Q: What chemical problem does this site pose?

A: The target, a helicase-associated domain-containing protein from Sinomonas atrocyanea, presents helices and loops crowded with arginines. Their charged tips are costly to take out of water, so a binder has to compensate them while fitting the surface between. Every structure and binding effect discussed here is computed, not measured.

Q: The target sequence is: MNRDLHTRFGRDITGLPALRQQGEQEFAARANELSAFMRERDRAPEAAAAHDAAEARLGSWLDGQRAADRRGRLSPHRADALQGVLGRGWSSAR

The starting antibody Fv is: VH: EVQLVESGGGLVQPGGSLRLSCAASGFTFSDYEMNWVRQAPGKGLEWVSYISMDGDNTYYADSVKGRFTISRDNAKNSLYLQMNSLRAEDTAVYYCARVGEEGGPNIYFDHWGQGTLVTVSS VL: DIQLTQSPSSLSASVGDRVTITCQASQDINNYLNWYQQKPGKAPKLLIYDASTLHTGVPSRFSGSGSGTDFTFTISSLQPEDIATYYCQQGGYGETSTFGGGTKVEIK

This is the structural model for those sequences.
Amino acid sequence: MNRDLHTRFGRDITGLPALRQQGEQEFAARANELSAFMRERDRAPEAAAAHDAAEARLGSWLDGQRAADRRGRLSPHRADALQGVLGRGWSSAR
Amino acid sequence: EVQLVESGGGLVQPGGSLRLSCAASGFTFSDYEMNWVRQAPGKGLEWVSYISMDGDNTYYADSVKGRFTISRDNAKNSLYLQMNSLRAEDTAVYYCARVGEEGGPNIYFDHWGQGTLVTVSS
Amino acid sequence: DIQLTQSPSSLSASVGDRVTITCQASQDINNYLNWYQQKPGKAPKLLIYDASTLHTGVPSRFSGSGSGTDFTFTISSLQPEDIATYYCQQGGYGETSTFGGGTKVEIK
């Protein structure tokens, strides 16, 4: 029995409010947007992008995910998805 | 029922030290990030400090960095703020605040204690 | 360091009025903005998180909107018990948190 997986995902899966499920959809949309940006630009988006508001928004979202992962708040499935797009060490506070 | 009870406030002279405590009950304390937030009399809210669930990561407002230390003892369900080199501008009600459990990167405070008053005066 | 500019600093309105408070961030903070109510002599109470999500038990006359740098908090029909100071707060972007300066709401 994979008790650790059930514990990690149980609260997200077991009848969470519709707003939390909407949050899963929003995460997936941003992760897809990030993947497309990475393919097109061959770099991560930056929150400080002065000339590209769409890049700045995506960069600020990514910085939030990095901070959450460093704090241990990011769910395993979200962390795995972002590592898949960005590679190992994606959340390091350099 | 979630409860957060601060204690340790009082009158202290400038340059002095004081240690605040926050006793938590009604939830699994070690599953939650904690913060200190203060409010000077008649003024707005000011974030002071953050500590991660296991205590390994701490962050401070610039106004207190180097003088204040946040810590926790998960076995005792307690949060602490050690305040050194106190100044008149540190006079405030100090609240302990629990970060909400909803996943994601946003840090918001879903429960607050009633606060403890620290007065720094000659 | 992220600054939040909250407007107005105070307002007076009649029972039943629509009240609008704004919060502007010094840089893009996505939807990592939260709203609190503080009644005189009491601790703050969370109303809204993630810019627009009502916290459990909060009356539906309260709402929030916005993302990026510009955020709005609305009371659709002001009630006598809504006399309080309201604060916006950002957290989760980077390592620090910040509060706006507050908006005192009074009944005229």

How are residues identified, and where does this design sit?

A: HC and LC mark the binder's heavy and light chains, each numbered sequentially. The starting design has no reliably predicted placement on the target, so its contacts are unknown.

Q: If we swap in LC p.Asn30Gln, in CDR-L1, does the binder hold the target any differently?

A: Yes, it is predicted to lose hold. The amide reaches one carbon farther, but the placement stays uncertain and no contact explains the drop. The starting design stays.

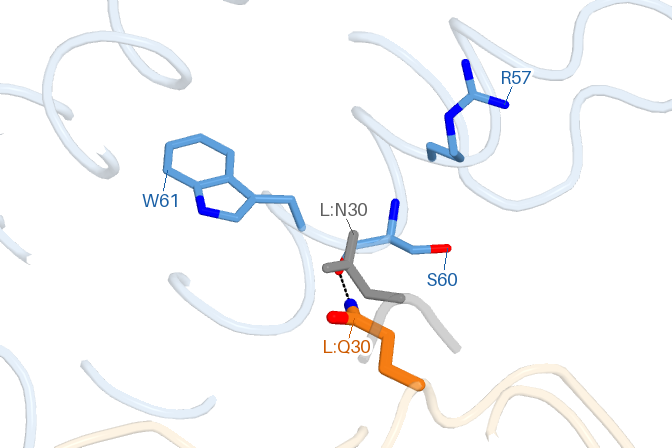
LC p.Asn30Gln near target Arg57, Ser60 and Trp61, with the old side chain gray, the new one orange and target residues blue. Throughout, dashed lines are the polar contacts of just the one model drawn; the discussion ignores those that don't recur across predictions.

Q: How does HC p.Thr58Ile, in CDR-H2, change predicted affinity?

A: It probably leaves it unchanged. Trading a hydroxyl for more hydrocarbon brings no dependable binding mode, and Thr58 stays.

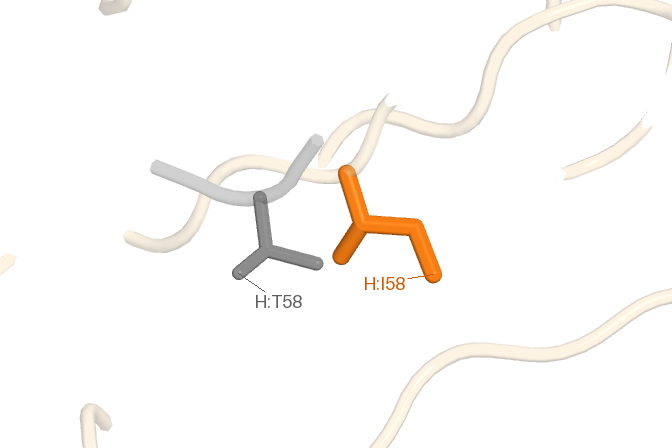
HC p.Thr58Ile, with no target residue close enough to draw.

Q: True or false: HC p.Gly100Leu, in CDR-H3, binds less tightly than the best design so far.

A: False; predicted binding is roughly equal. Leucine adds bulk and restricts the backbone, yet the complex remains unresolved. Gly100 stays.

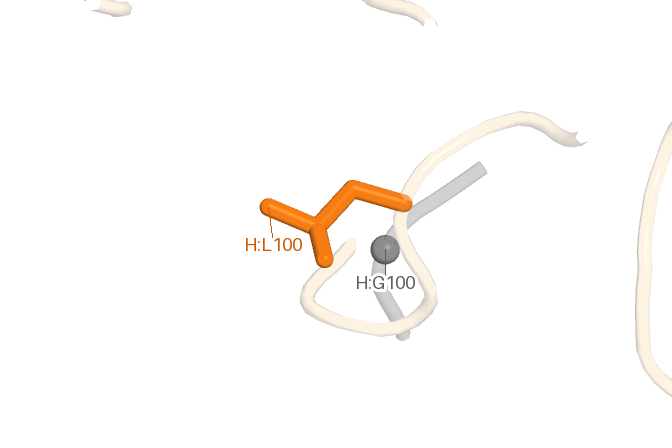
HC p.Gly100Leu, with no target residue near enough to show.

Q: Would HC p.Asn57Arg, in CDR-H2, improve our hit?

A: Yes, a predicted improvement, and it becomes the best design so far. The binder now has a credible placement, with HC Arg57 lying against target Arg70 and Arg71 and hydrogen-bonding to the Arg70 backbone. Despite the like charges, its length probably lets it reach a backbone oxygen that asparagine cannot.

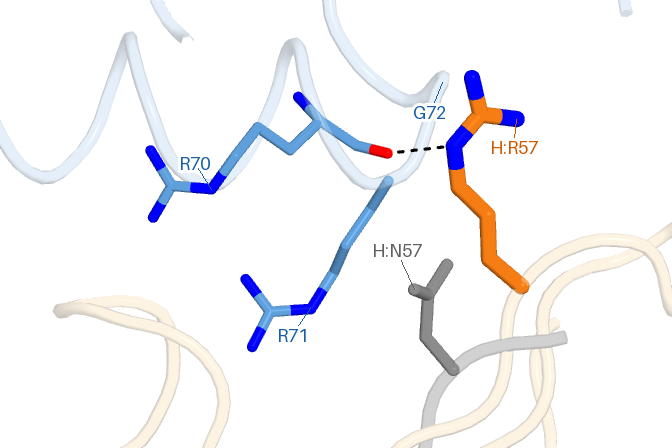
HC p.Asn57Arg beside target Arg70, Arg71 and Gly72.

Q: HC Ser52 in CDR-H2 grazes target Arg71, and the backbone of HC Gly104 in CDR-H3 hydrogen-bonds to target Arg73. Does HC p.Ser52Ile/p.Gly104Asn improve binding?

A: No, it makes predicted binding far worse, and the candidate is dropped. The placement becomes uncertain again. Isoleucine may crowd the interface, or the loop may need glycine's flexibility, but the two effects cannot be separated.

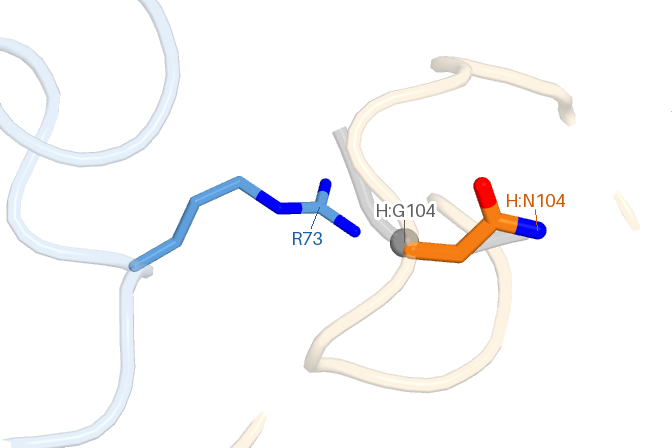
HC p.Gly104Asn near target Arg73.

Q: HC Asn106, in CDR-H3, only brushes target Arg73. Estimate whether HC p.Asn106Lys improves, impairs or maintains binding.

A: It likely impairs it, so Asn106 stays. No trustworthy complex emerges; an added positive charge near that arginine is a plausible cause.

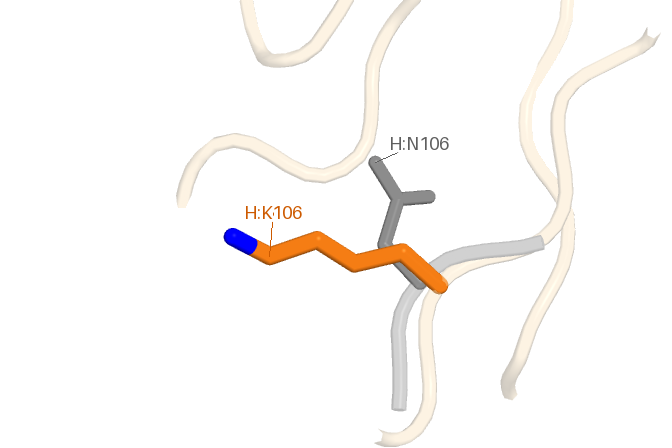
HC p.Asn106Lys, with no target residue within drawing range.

Q: HC Glu33 in CDR-H1 rests on target Arg73 and forms a salt bridge with it, while LC Ile29 in CDR-L1 skims target Ser60. With HC p.Glu33Leu and LC p.Ile29Pro together, does the hold change?

A: Yes, the binder is predicted to hold far less well, with no settled placement. Leucine cannot pair with the arginine's charge, and proline may distort CDR-L1. Either could be responsible, and neither is kept.

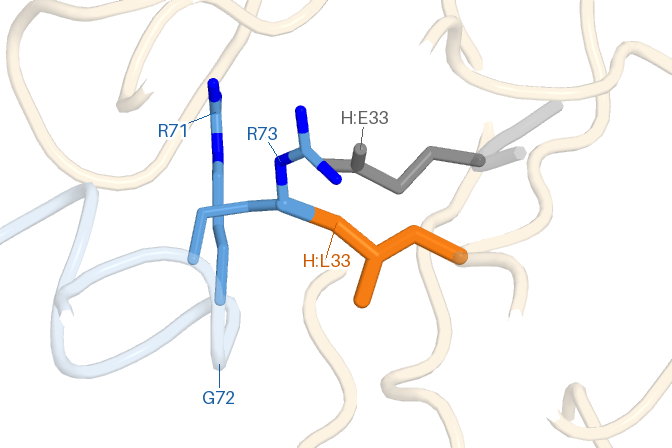
HC p.Glu33Leu near target Arg71, Gly72 and Arg73.

Q: The backbone of LC Gly94, in CDR-L3, hydrogen-bonds to target Arg71. How does LC p.Gly94Phe change affinity?

A: It probably leaves it unchanged, and Gly94 stays. That bond disappears and the ring meets target Arg94. HC Tyr59 and LC Tyr93 gain hydrogen bonds to the backbones of target Arg70 and Ser60, respectively, and LC Glu95 settles against Arg70. The gains and the loss seem to cancel.

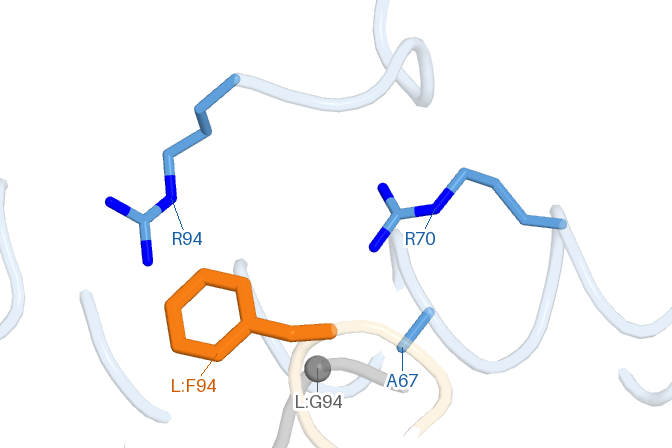
LC p.Gly94Phe with target Ala67, Arg70 and Arg94.

Q: HC Gly103 in CDR-H3 has no lasting contact, and LC Tyr32 in CDR-L1 lies against target Gly64. True or false: combining HC p.Gly103Glu with LC p.Tyr32Trp weakens binding.

A: False; it is predicted to bind far more tightly and becomes the best design so far. HC Glu103 forms a salt bridge with target Arg78, hydrogen-bonds to the side chain and backbone of Ser75, and fits against Phe9 and Leu74. That apparently outweighs the nearby like charge of target Glu24. The broader ring of LC Trp32 covers target Trp61 as well as Gly64.

Elsewhere, HC Pro105 reaches target Gln65 and HC Gly104 bonds backbone to backbone with target Arg73, though CDR-L1 loses hydrogen bonds. Both substitutions look useful, but neither can be credited alone.

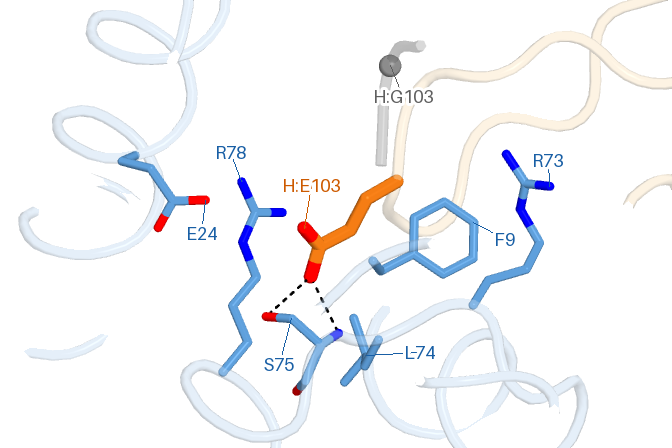
HC p.Gly103Glu, with the old binder laid onto the new pose, among target Phe9, Glu24, Arg73, Leu74, Ser75 and Arg78.

Q: HC Pro105, in CDR-H3, sits against target Gly64, Gln65 and Ala68. Would HC p.Pro105Ser improve our hit?

A: No, a large predicted setback, so proline stays. Serine hydrogen-bonds to Gln65 and the Gly64 backbone but leaves Ala68. HC Glu103 also slips off target Phe9 and Leu74, and HC Gly104 loses its backbone-to-backbone bond with target Arg73. Proline's rigid ring probably both fits the helix and positions its neighbours.

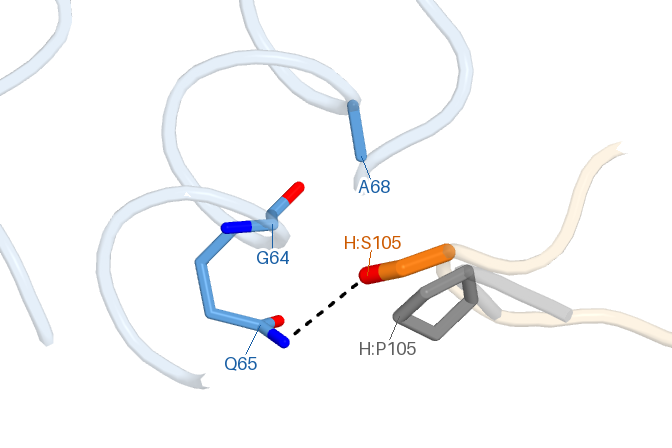
HC p.Pro105Ser against target Gly64, Gln65 and Ala68.

Q: HC Glu33 now forms salt bridges with target Arg8 and Arg73 and leans on the latter. Does HC p.Glu33Asp improve binding?

A: Yes, in the prediction, and it is carried forward. Aspartate retains only the Arg73 salt bridge, while HC Arg57 and the LC Gly91 backbone gain contact with target Arg71. The shorter acid may let the binder seat better there, although with other polar contacts also lost, the explanation is tentative.

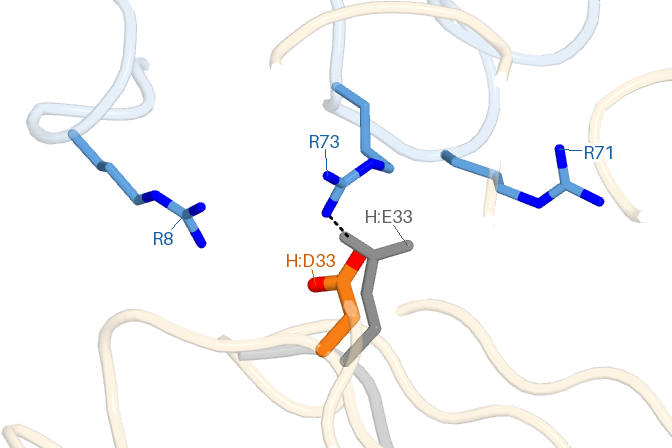
HC p.Glu33Asp with target Arg8, Arg71 and Arg73.

Q: LC Tyr93, in CDR-L3, contacts target Ser60 and Asp63 and hydrogen-bonds to the latter. Estimate the effect of LC p.Tyr93Ile on binding.

A: It likely improves it, giving a new best design so far. Isoleucine only grazes target Ser60 and Gly64, so its own contacts do not explain the gain. LC Asn30 regains a hydrogen bond to the backbone of target Arg57, suggesting that removing the ring lets CDR-L1 settle against the helix.

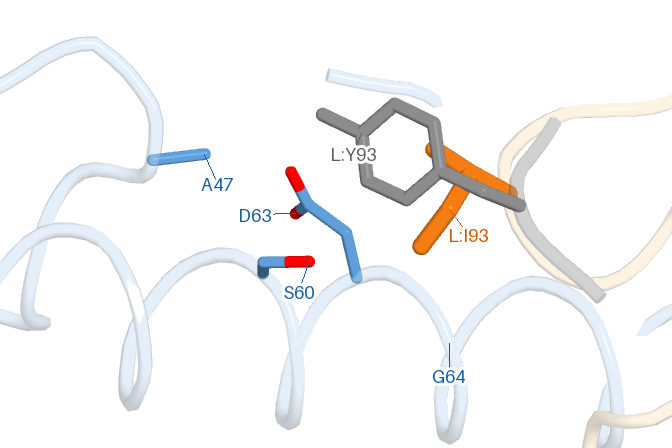
LC p.Tyr93Ile with target Ala47, Ser60, Asp63 and Gly64.

Q: LC Gly91, in CDR-L3, hydrogen-bonds through its backbone to target Arg71. If we swap in LC p.Gly91Asp, does the binder hold on any differently?

A: Not really; the predicted hold is as before, and Gly91 stays. A salt bridge to Arg71 replaces the backbone bond. The cost of stripping water from the carboxylate may offset its attraction.

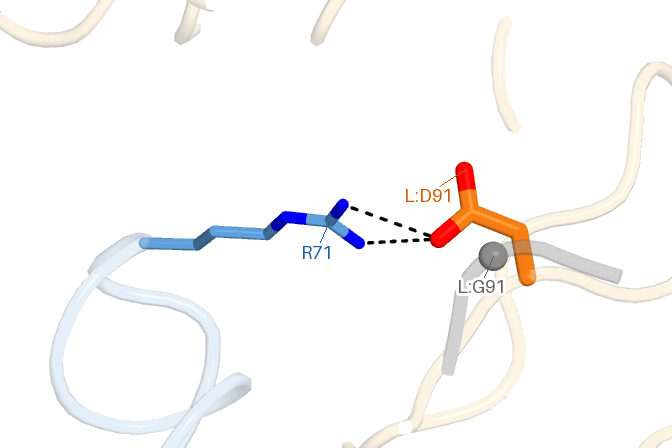
LC p.Gly91Asp beside target Arg71.

Q: HC Pro105 still rests on target Gly64, Gln65 and Ala68. How does HC p.Pro105Ser change affinity in the present design?

A: It probably lowers it, and is set aside. Serine again bonds to Gly64 and Gln65 while giving up Ala68. HC Asp33 gains a salt bridge with target Arg8, but HC Met53 leaves target Phe9, and HC Glu103 loses target Leu74 and the Ser75 backbone. A looser loop again seems to disturb contacts beyond the substitution.

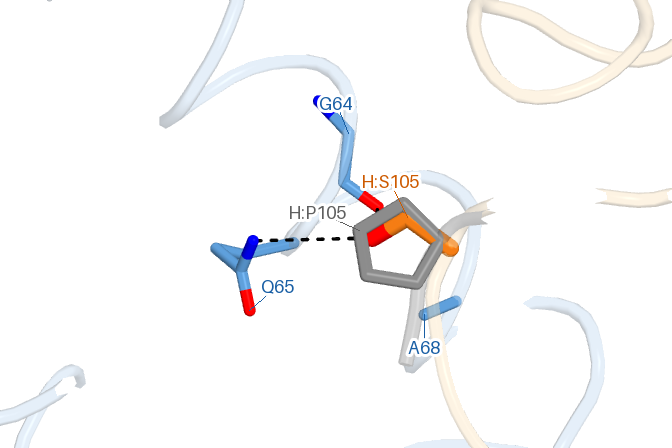
HC p.Pro105Ser alongside target Gly64, Gln65 and Ala68.

Q: HC Glu101, in CDR-H3, lies along target Arg8 and hydrogen-bonds to it through its own backbone. True or false: HC p.Glu101Trp binds less tightly than the best design so far.

A: False; computed binding is roughly equal, and Glu101 stays. Tryptophan preserves both interactions, which suggests that the backbone matters more here than the charge.

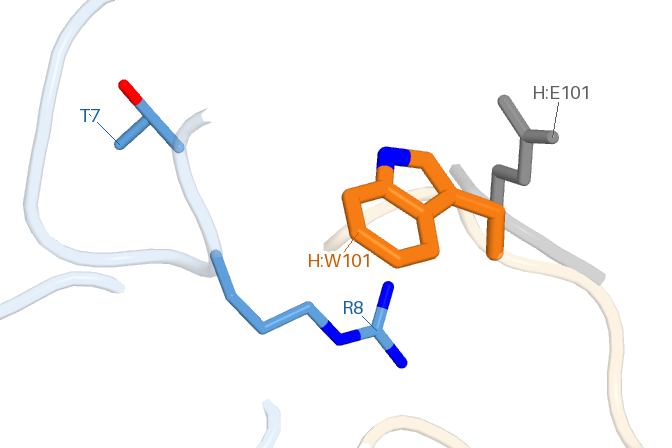
HC p.Glu101Trp near target Thr7 and Arg8.

Q: LC Gly94 still makes its backbone hydrogen bond to target Arg71. Would LC p.Gly94Phe improve our hit now that its neighbour is isoleucine?

A: No, it is predicted to be a lateral change and is not kept. This time the bond survives, and LC Ile93 presses closer to target Ser60. The ring finds no steady partner, so it seems tolerated without contributing.

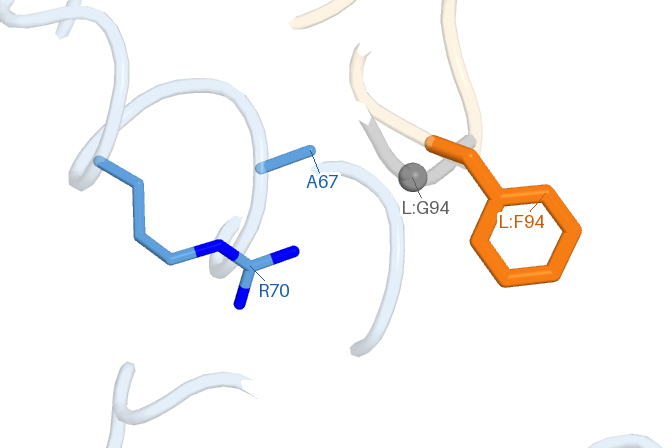
LC p.Gly94Phe near target Ala67 and Arg70.

Q: Does HC p.Pro105Asn, replacing the ring that lies on target Gly64, Gln65 and Ala68, improve binding?

A: No, it makes predicted binding worse, and proline stays. Asparagine hydrogen-bonds to Gln65 and the Gly64 backbone but lacks the close fit. Backbone bonds to target Arg73 shift from HC Gly100 and Glu102 to HC Glu101, Glu103 and Gly104, and HC Met53 leaves target Phe9. As with serine, polar bonds appear to be poor compensation for proline's shape.

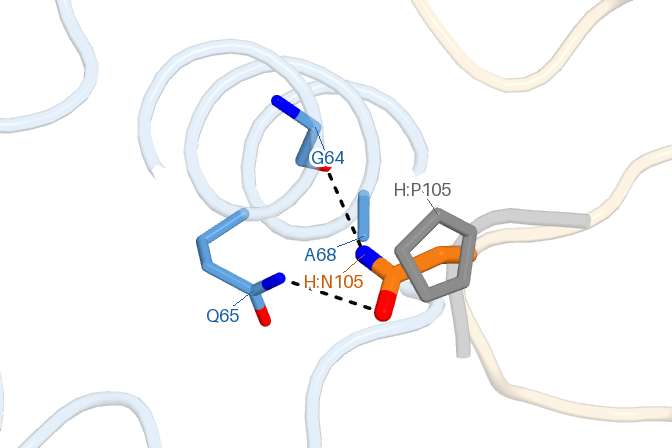
HC p.Pro105Asn against target Gly64, Gln65 and Ala68.

Q: HC Tyr50 in CDR-H2 lies against target Arg71. LC Asn30 touches target Trp61 and hydrogen-bonds to Ser60 and the Arg57 backbone. Estimate the effect of HC p.Tyr50Asn with LC p.Asn30Gly.

A: The pair likely impairs binding and is discarded. HC Asn50 scarcely reaches Arg71, and LC Gly30 makes no lasting contact, although LC Ile93 picks up target Asp63. Losing the aromatic face, the amide's bonds or both could account for the drop.

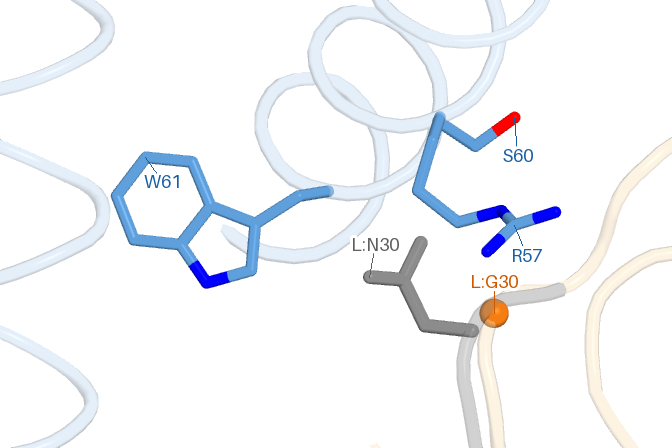
LC p.Asn30Gly near target Arg57, Ser60 and Trp61.

Q: Which design is best overall?

A: The one carrying HC p.Glu33Asp/p.Asn57Arg/p.Gly103Glu and LC p.Tyr32Trp/p.Tyr93Ile. It is predicted to bind far better than the start, with a confidently modelled interface.

Its sequence is: VH: EVQLVESGGGLVQPGGSLRLSCAASGFTFSDYDMNWVRQAPGKGLEWVSYISMDGDRTYYADSVKGRFTISRDNAKNSLYLQMNSLRAEDTAVYYCARVGEEEGPNIYFDHWGQGTLVTVSS VL: DIQLTQSPSSLSASVGDRVTITCQASQDINNWLNWYQQKPGKAPKLLIYDASTLHTGVPSRFSGSGSGTDFTFTISSLQPEDIATYYCQQGGIGETSTFGGGTKVEIK

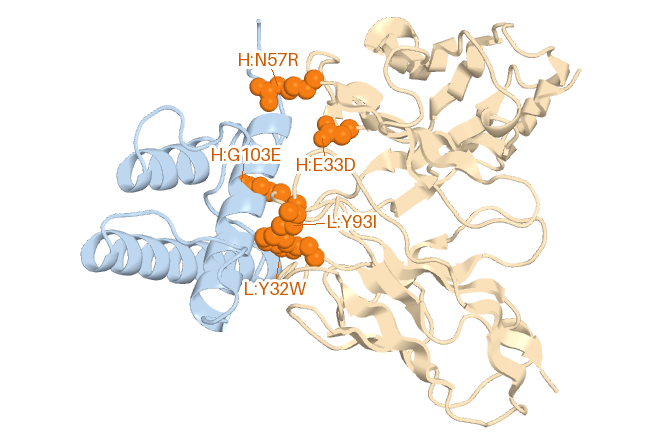
The whole final complex, with the target pale blue, the binder pale orange and side chains that differ from the start as orange spheres.

Q: What does this target want from a binder?

A: The predictions favor acids in particular places: a short one at HC 33 for target Arg73, and glutamate at HC 103 for target Ser75 and Arg78. LC Glu95 also pairs with target Arg70, but adding an acid at LC 91 or removing one at HC 101 makes little difference.

Around target Arg70 and Arg71, they favor the long hydrogen-bond donor HC Arg57, with HC Tyr50 and Tyr59 supplying aromatic faces. HC Met53 covers target Thr7 and Phe9. Along the helix from target Arg57 to Ala68, the preferred set is rigid HC Pro105, broad LC Trp32, the short amide of LC Asn30, and isoleucine over tyrosine at LC 93. The support for HC Glu103 and LC Trp32 is shared, since they arrive together.

The predictions argue against serine or asparagine at HC 105, lysine at HC 106 and glutamine at LC 30. Paired substitutions also suggest caution about removing the acid at HC 33 or the ring at HC 50, adding bulk at HC 52 or 104, or placing proline at LC 29. Above all, they favor preserving the CDR-H3 shape that presents its backbone to target Arg73 over adding hydrogen bonds that disturb it.